User: The target is the protein with UniProt accession O67189: METTIFQFQKTFFTKPPKERVFVLHGEEQYLIRTFLSKLKEKYGENYTVLWGDEISEEEFYTALSETSIFGGSKEKAVVIYNFGDFLKKLGRKKKEKERLIKVLRNVKSNYVFIVYDAKLQKQELSSEPLKSVASFGGIVVANRLSKERIKQLVLKKFKEKGINVENDALEYLLQLTGYNLMELKLEVEKLIDYASEKKILTLDEVKRVAFSVSENVNVFEFVDLLLLKDYEKALKVLDSLISFGIHPLQIMKILSSYALKLYTLKRLEEKGEDLNKAMESVGIKNNFLKMKFKSYLKANSKEDLKNLILSLQRIDAFSKLYFQDTVQLLRDFLTSRLEREVVKNTSHGG

The starting binder is a nanobody: QVQLQESGGGLVQPGGSLRLSCAASGFTFSSYDMSWVRQAPGEGREWVSSISDSGGHTYYADSVKGRFTIARDNVKNTLYLLMDSLKSDDTAVYYCAKEDYDWDFSGYFDHWGQGTQVTVSS

Structure prediction before any mutation:
Amino acid sequence: METTIFQFQKTFFTKPPKERVFVLHGEEQYLIRTFLSKLKEKYGENYTVLWGDEISEEEFYTALSETSIFGGSKEKAVVIYNFGDFLKKLGRKKKEKERLIKVLRNVKSNYVFIVYDAKLQKQELSSEPLKSVASFGGIVVANRLSKERIKQLVLKKFKEKGINVENDALEYLLQLTGYNLMELKLEVEKLIDYASEKKILTLDEVKRVAFSVSENVNVFEFVDLLLLKDYEKALKVLDSLISFGIHPLQIMKILSSYALKLYTLKRLEEKGEDLNKAMESVGIKNNFLKMKFKSYLKANSKEDLKNLILSLQRIDAFSKLYFQDTVQLLRDFLTSRLEREVVKNTSHGG
Amino acid sequence: QVQLQESGGGLVQPGGSLRLSCAASGFTFSSYDMSWVRQAPGEGREWVSSISDSGGHTYYADSVKGRFTIARDNVKNTLYLLMDSLKSDDTAVYYCAKEDYDWDFSGYFDHWGQGTQVTVSS
């Protein structure tokens, strides 16, 4: 089957589909991430992540066939990142691809989600094994939302708080963020806080708040320092954000979003994509943001970004499963990274 | 304020046909995906069909696929459900539903019509 992630969500969480294997891809990676977050919430300990560049062939096949012994349900949700790298490990032998297709076709108890970090081209979807997955499983696309739908969401959020936004102010905000959903969510939340008593937002106010308020209580400043590996300053900004009442989950959402976009950009560059075009494909259209992301790409390897994503996933899991303080987990992460930087800078003395 | 008004329900024999309509007002109809949802007596809500904002994509529950057709007219702000080959299992109140959007895009329906009764009896 072939469907959108919106329609897939409606059916998957209400009436389980008979298909067991799904490919998730698309330009709107935010929608894939929110779907996977709900999937993780539903499956808990039965939610398993596989990294195709790190896992052996036998471990991969074992994970697909293994049933859960936890909870009342025997089914697992198995999420696969870097499936292309796994395919490279298999090589070009037809026999190995046929084995992979056979295993995927015969998944019966589990759900398997093959997650791509970009929109796949028709040629990629028409190639094995994805061609076969389209026949016995499903292809789920997260296309970019129309500008009109994004505008209506933003208007709805202001209307819910009784805030009247001037048309030019709204258009400026949409252009500033490049219609990026994660960035819009953050800027809209700031503007709602700013206008909570005034109940009106003008263009001049949006120009001031959407950028200048960020200097004092700016999650983007924290993310910027972390991605540029200034962990000492990042720790200080983190403490400031918490003291101003920024919720740790908001910090985690922005950092995870940026890490995933950067990882996607690394992979698109490896495929030979023009960097400017690649940035637009992941929703980075603003020249200011493009300059920032170029700096982040220079400071971080693909491996750095993968390790960051894994660390953020672990922090999120520990805070939910063990009721540990998310702020302390973030602080511990940064302290560990700062200690590594100190050791690295002094290591020539042995 | 959002208003959804269903019509076209009634009593029909098995194998018969009905066309449901939903008049929409109070929002930009062409900007939202729309759905039909039904509720049989003593049961929970069952999603029946959805249509994209432009009308370019349609989706059906397995129980109605091939028998029901969803359509929309964005000029008249009207949603339709064409029901063919009706079965006793199709007996329910049918609701027109507007999709709600939040930052997580969870697909909640925020507004419902009053519903129109469809009864399929032998």

How does it sit on the target?

Expert: It has no reliably predicted placement. All structures and binding effects discussed here are computed, not measured in a laboratory. Numbering runs sequentially along each chain, without an antibody scheme.

User: What does D33W/H57S do, in the binder's CDR1 and CDR2 loops?

Expert: Predicted binding is essentially unchanged, so the starting design remains the current lead. An acid becomes a bulky aromatic and a histidine shrinks to serine, but the placement stays too uncertain to assign contacts.

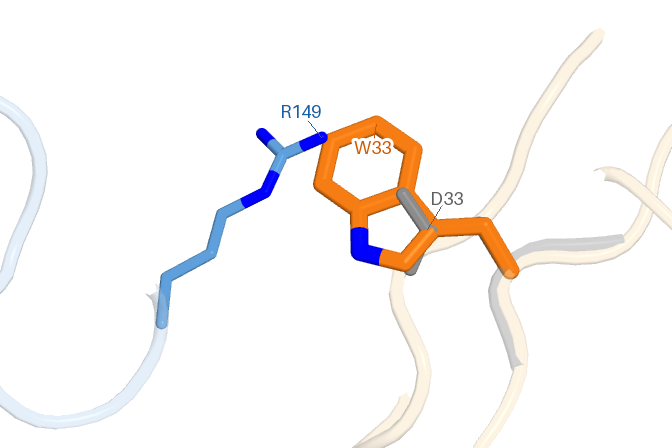
D33W near target R149, with the old binder overlaid on the new pose, the old side chain gray, the new one orange and target residues blue. In every panel, a dashed line is a polar contact in that particular model; a bond that most other predictions lack is treated as absent in the text.

User: And Y59Q/E99D/F105Y?

Expert: Predicted binding is probably weaker, and the variant is set aside. It removes a ring from CDR2, while shortening an acid and adding a hydroxyl in CDR3. Without a dependable placement, contacts cannot explain the result.

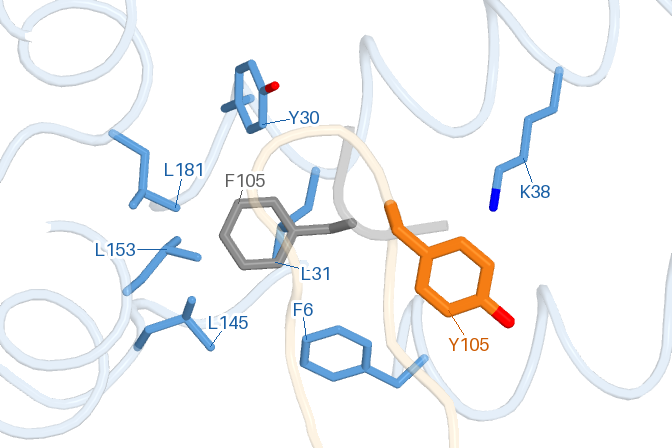
F105Y among target F6, Y30, L31, K38, L145, L153 and L181.

User: What about S50Y/H57E/K98R/S106T/G107A?

Expert: This variant is predicted to strengthen binding and becomes the current lead. The nanobody now has a defined position. In CDR2, Y50 rests against target T4 and E57 forms a salt bridge with target K119. In CDR3, T106 hydrogen-bonds to target K38, the methyl of A107 meets target F6, and R98 makes no lasting contact. No single substitution can be given the credit.

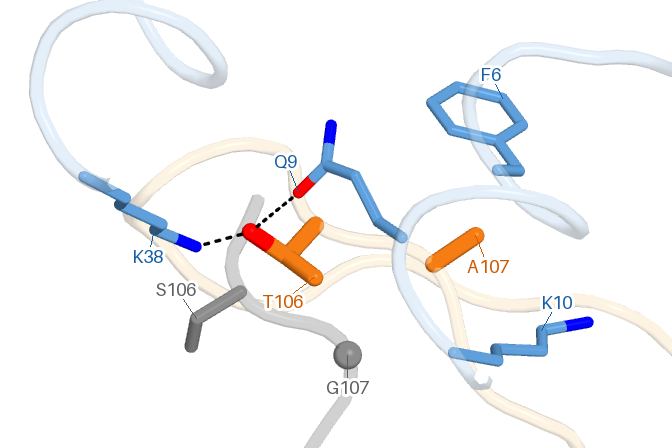
S106T/G107A with target F6, Q9, K10 and K38.

User: How does D33E/S35D/Y101F fare on that background?

Expert: Predicted binding is stronger, and all three carry forward. The longer E33 reaches target R149 for a salt bridge that D33 lacks, while D35 only grazes target Q7. Without its hydroxyl, the ring at 101 keeps target L145, R149 and L153 and adds F6, plausibly suiting this largely hydrophobic patch. The backbone of binder F105 also gains a hydrogen bond to target Q9. Which substitution matters most is unresolved.

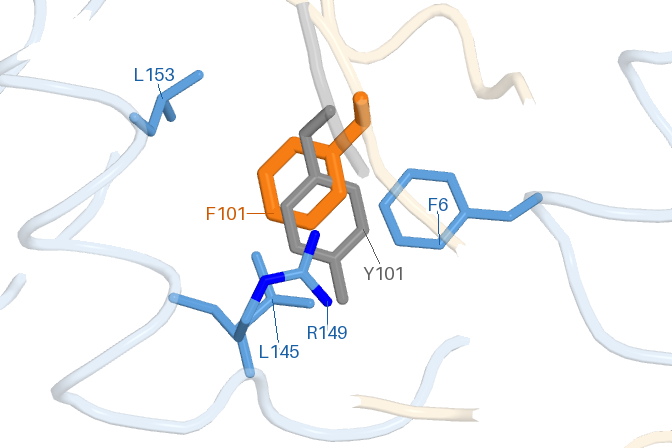
Y101F with target F6, L145, R149 and L153.

User: What happens with D35S/W103F/F105W?

Expert: It is predicted to weaken binding slightly, so the current lead stands. Binder W103 lies against target L153, V154, K157, K185 and V188 and hydrogen-bonds to E189. Phenylalanine, smaller and lacking the ring NH, picks up target L184 but loses L153, V154, the E189 bond and a backbone bond to K185. At 105, tryptophan gains target L145 but gives up L31, T34 and backbone bonds to Q9 and K38. S35 makes no stable contact. The original rings seem to fit better.

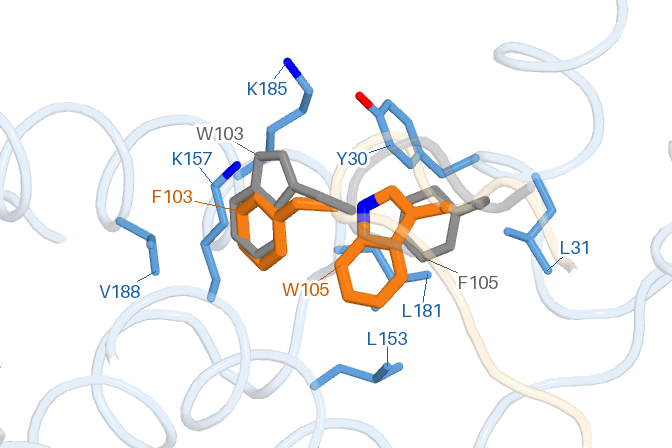
W103F/F105W with target Y30, L31, L153, K157, L181, K185 and V188.

User: And E33D/D35S/E57Y/A107S/F109H?

Expert: Predicted binding is stronger, making this the current lead. Position 57 trades its salt bridge to target K119 and hydrogen bond to N143 for a ring lying across E2, T3, T4 and V141. Binder Y59 shifts from that strand surface to target Q7, and binder Y50 gains a hydrogen bond to target T4. Positions 33 and 35 revert, giving up the R149 bridge, S107 keeps target K10 but loses F6, and H109 only brushes K10. Aromatic coverage of the strands may help, though it is not isolated here.

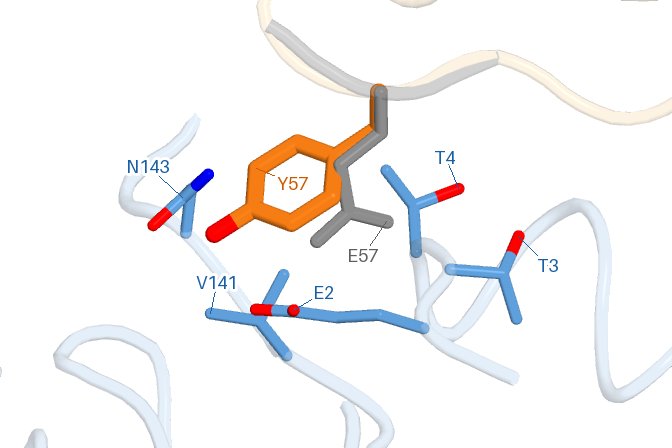
E57Y with target E2, T3, T4, V141 and N143, the old binder overlaid on the new pose.

User: What does Y57E/H109F do?

Expert: Predicted binding is about the same, and neither substitution is kept. E57 recovers target K119 and N143 at the expense of the ring's strand contacts, and binder Y50 loses its bond to target T4. F109 sits more closely against target K10. Gains and losses may cancel.

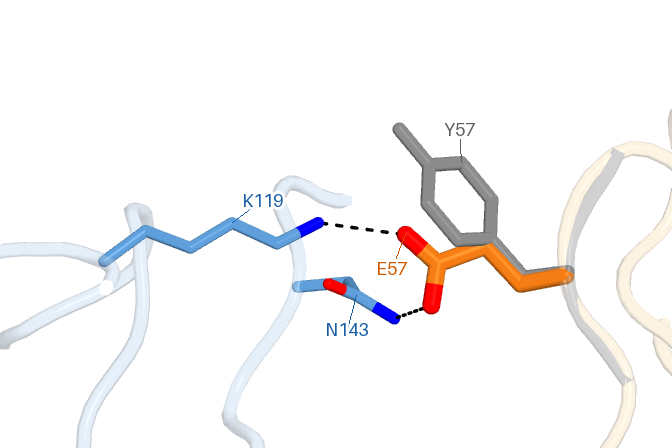
Y57E with target K119 and N143, the old binder overlaid on the new pose.

User: And D33E alone?

Expert: It is predicted to weaken binding, so D33 stays. Aspartate only skims target F6 and R149, whereas glutamate forms a salt bridge with R149, and binder S31 gains a hydrogen bond to target S146. These contacts do not explain the loss, a reminder that an added salt bridge need not help.

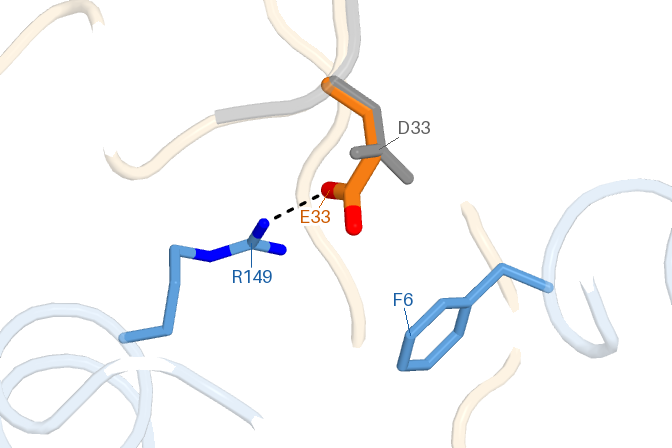
D33E with target F6 and R149.

User: How about S31D/H109E?

Expert: The pair is predicted to strengthen binding and joins the current lead. Both old residues make only glancing contact. Now D31 hydrogen-bonds to target S146 and lies against R149, bonding to it through the backbone, while E109 pairs with target K10. Binder D100 also gains salt bridges to target R149 and K156, and binder F101 a backbone bond to K156. Acids plausibly suit these basic surroundings.

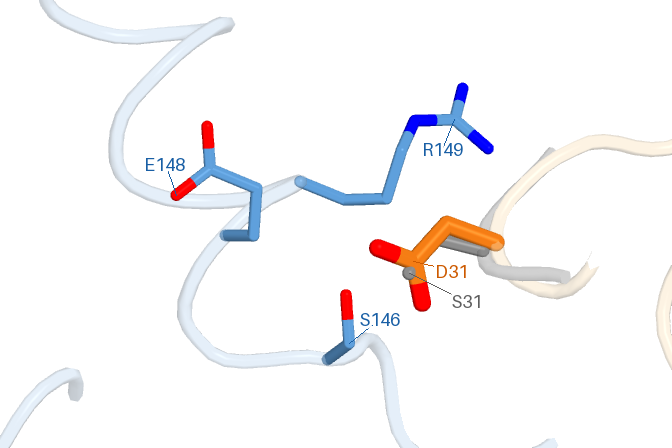
S31D with target S146, E148 and R149.

User: What about F101D/F105N/Y108W?

Expert: Predicted binding is far weaker, and the variant is dropped. Binder F105 nestles among target F6, Y30, L31, T34, L153 and L181, whereas the small, polar N105 leaves that pocket. D101 keeps its neighbors and bridges to target R149, but puts a charge beside hydrophobic residues. W108 exchanges a hydrogen bond to target K156 for contact with K10. Lost hydrophobic burial is a likely cause, though the three effects cannot be separated.

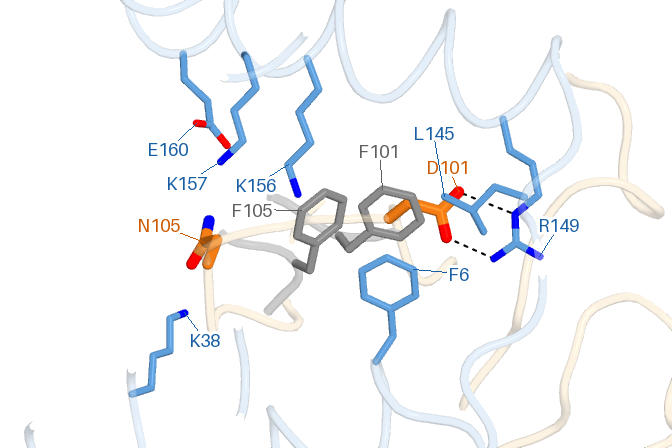
F101D/F105N with target F6, K38, L145, R149, K156, K157 and E160.

User: And D100E/S107A?

Expert: There is no clear change in predicted binding, so the current lead stays. E100 keeps the salt bridge to target R149 but loses that to K156, while A107 fits more snugly than serine against target F6 and K10. Better nonpolar contact may offset the polar loss.

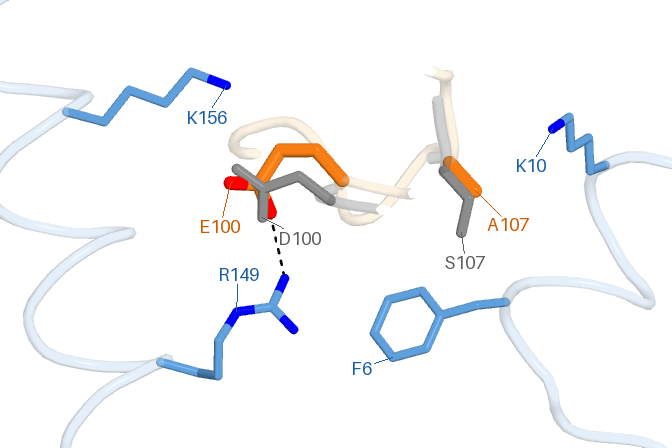
D100E/S107A with target F6, K10, R149 and K156.

User: What comes of Y57E/D104E/E109F?

Expert: Predicted binding is slightly weaker, and the variant is not adopted. E57 again swaps the strand surface for a bridge to target K119. E104 keeps the aspartate's contacts, and F109 leans on target K10 instead of pairing with its charge. Binder D31 also loses its bonds to target S146 and R149 and sits near the like-charged E148, which may contribute.

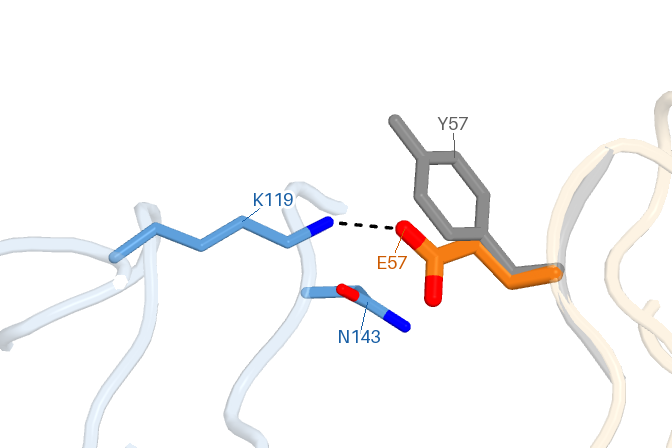
Y57E with target K119 and N143, the old binder superimposed on the new pose.

User: And just D104E/E109F?

Expert: This is predicted to strengthen binding slightly, and both carry forward. Like D104, E104 has a backbone hydrogen bond to target K38 and a salt bridge to K185. F109 gives up the bridge to target K10 and hardly reaches it, while binder S107 settles against that lysine. The contacts offer no clear reason for the gain. Since the previous variant differs only by Y57E, tyrosine is favored at 57 in this background.

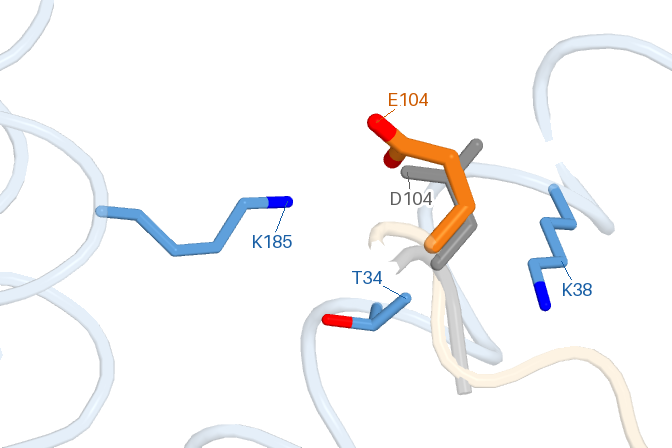
D104E with target T34, K38 and K185.

User: What does D31K/T58H do?

Expert: It is predicted to weaken binding greatly, so the current lead holds. K31 still touches target S146 and R149, but loses the S146 hydrogen bond and brings a positive charge beside the arginine. H58 loses threonine's faint contact with target E2, and binder R98 ends up near target K156. Charge repulsion is a reasonable inference, although T58H may share the responsibility.

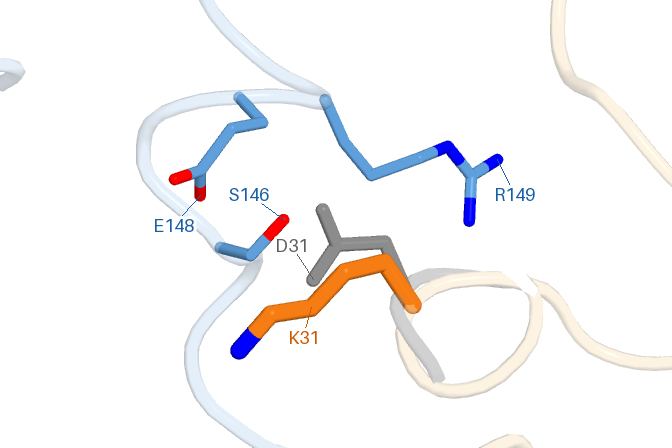
D31K with target S146, E148 and R149.

User: And S52T?

Expert: Predicted binding is weaker, so S52 stays. Either residue only grazes target T4. Elsewhere, binder S107 loses target K10 and binder D31 meets target E148. The extra methyl in CDR2 may nudge the whole interface, but its local contacts do not explain the result.

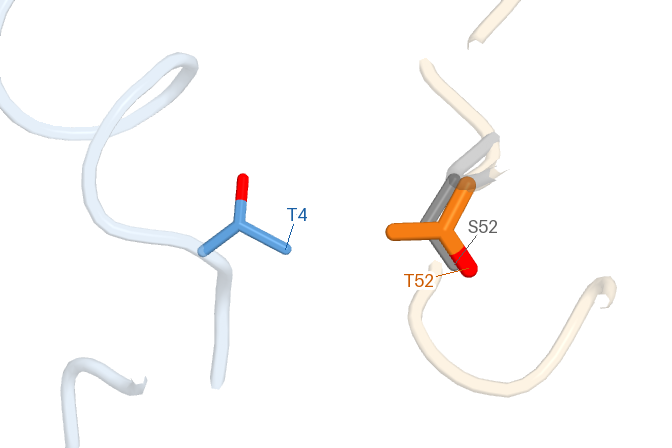
S52T beside target T4.

User: Which design is best overall, and what does this target want?

Expert: The best carries S31D/S50Y/H57Y/K98R/Y101F/D104E/S106T/G107S, with a confidently modelled interface and far stronger predicted binding than the start.

Its sequence is: QVQLQESGGGLVQPGGSLRLSCAASGFTFSDYDMSWVRQAPGEGREWVSYISDSGGYTYYADSVKGRFTIARDNVKNTLYLLMDSLKSDDTAVYYCAREDFDWEFTSYFDHWGQGTQVTVSS

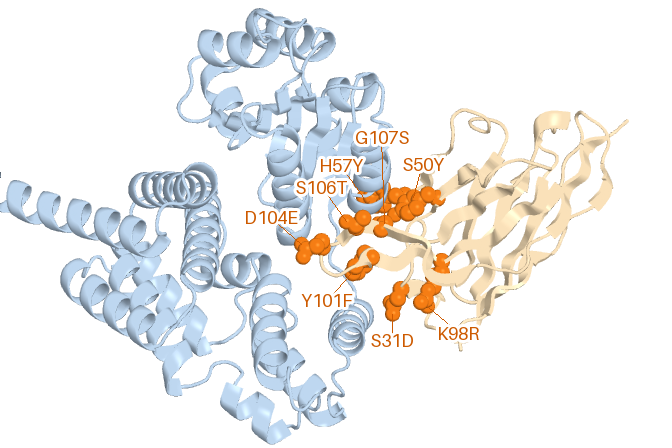
The final complex, with the target pale blue, the binder pale orange and side chains that differ from the start as orange spheres.

The predictions favor an aromatic core in the binder's CDR3: F101 against target F6, L145 and L153, F105 in the pocket lined by target Y30, L31 and L181, and W103 along target K157, K185 and V188, bonding to E189. In CDR2, they favor tyrosines at 50, 57 and 59 covering the target's N-terminal residues.

Around that core, they favor acids facing basic residues: binder D31 by target R149, E99 by K10, D100 by R149 and K156, and E104 by K185. Binder T106 and Y108 add hydrogen bonds to target K38 and K156, respectively.

They disfavor glutamate at 33, threonine at 52 and glutamate in place of Y57. Judging from combined substitutions only, it is also best to avoid a positive charge at 31, resized rings at 103 and 105, and small polar residues at 101 and 105.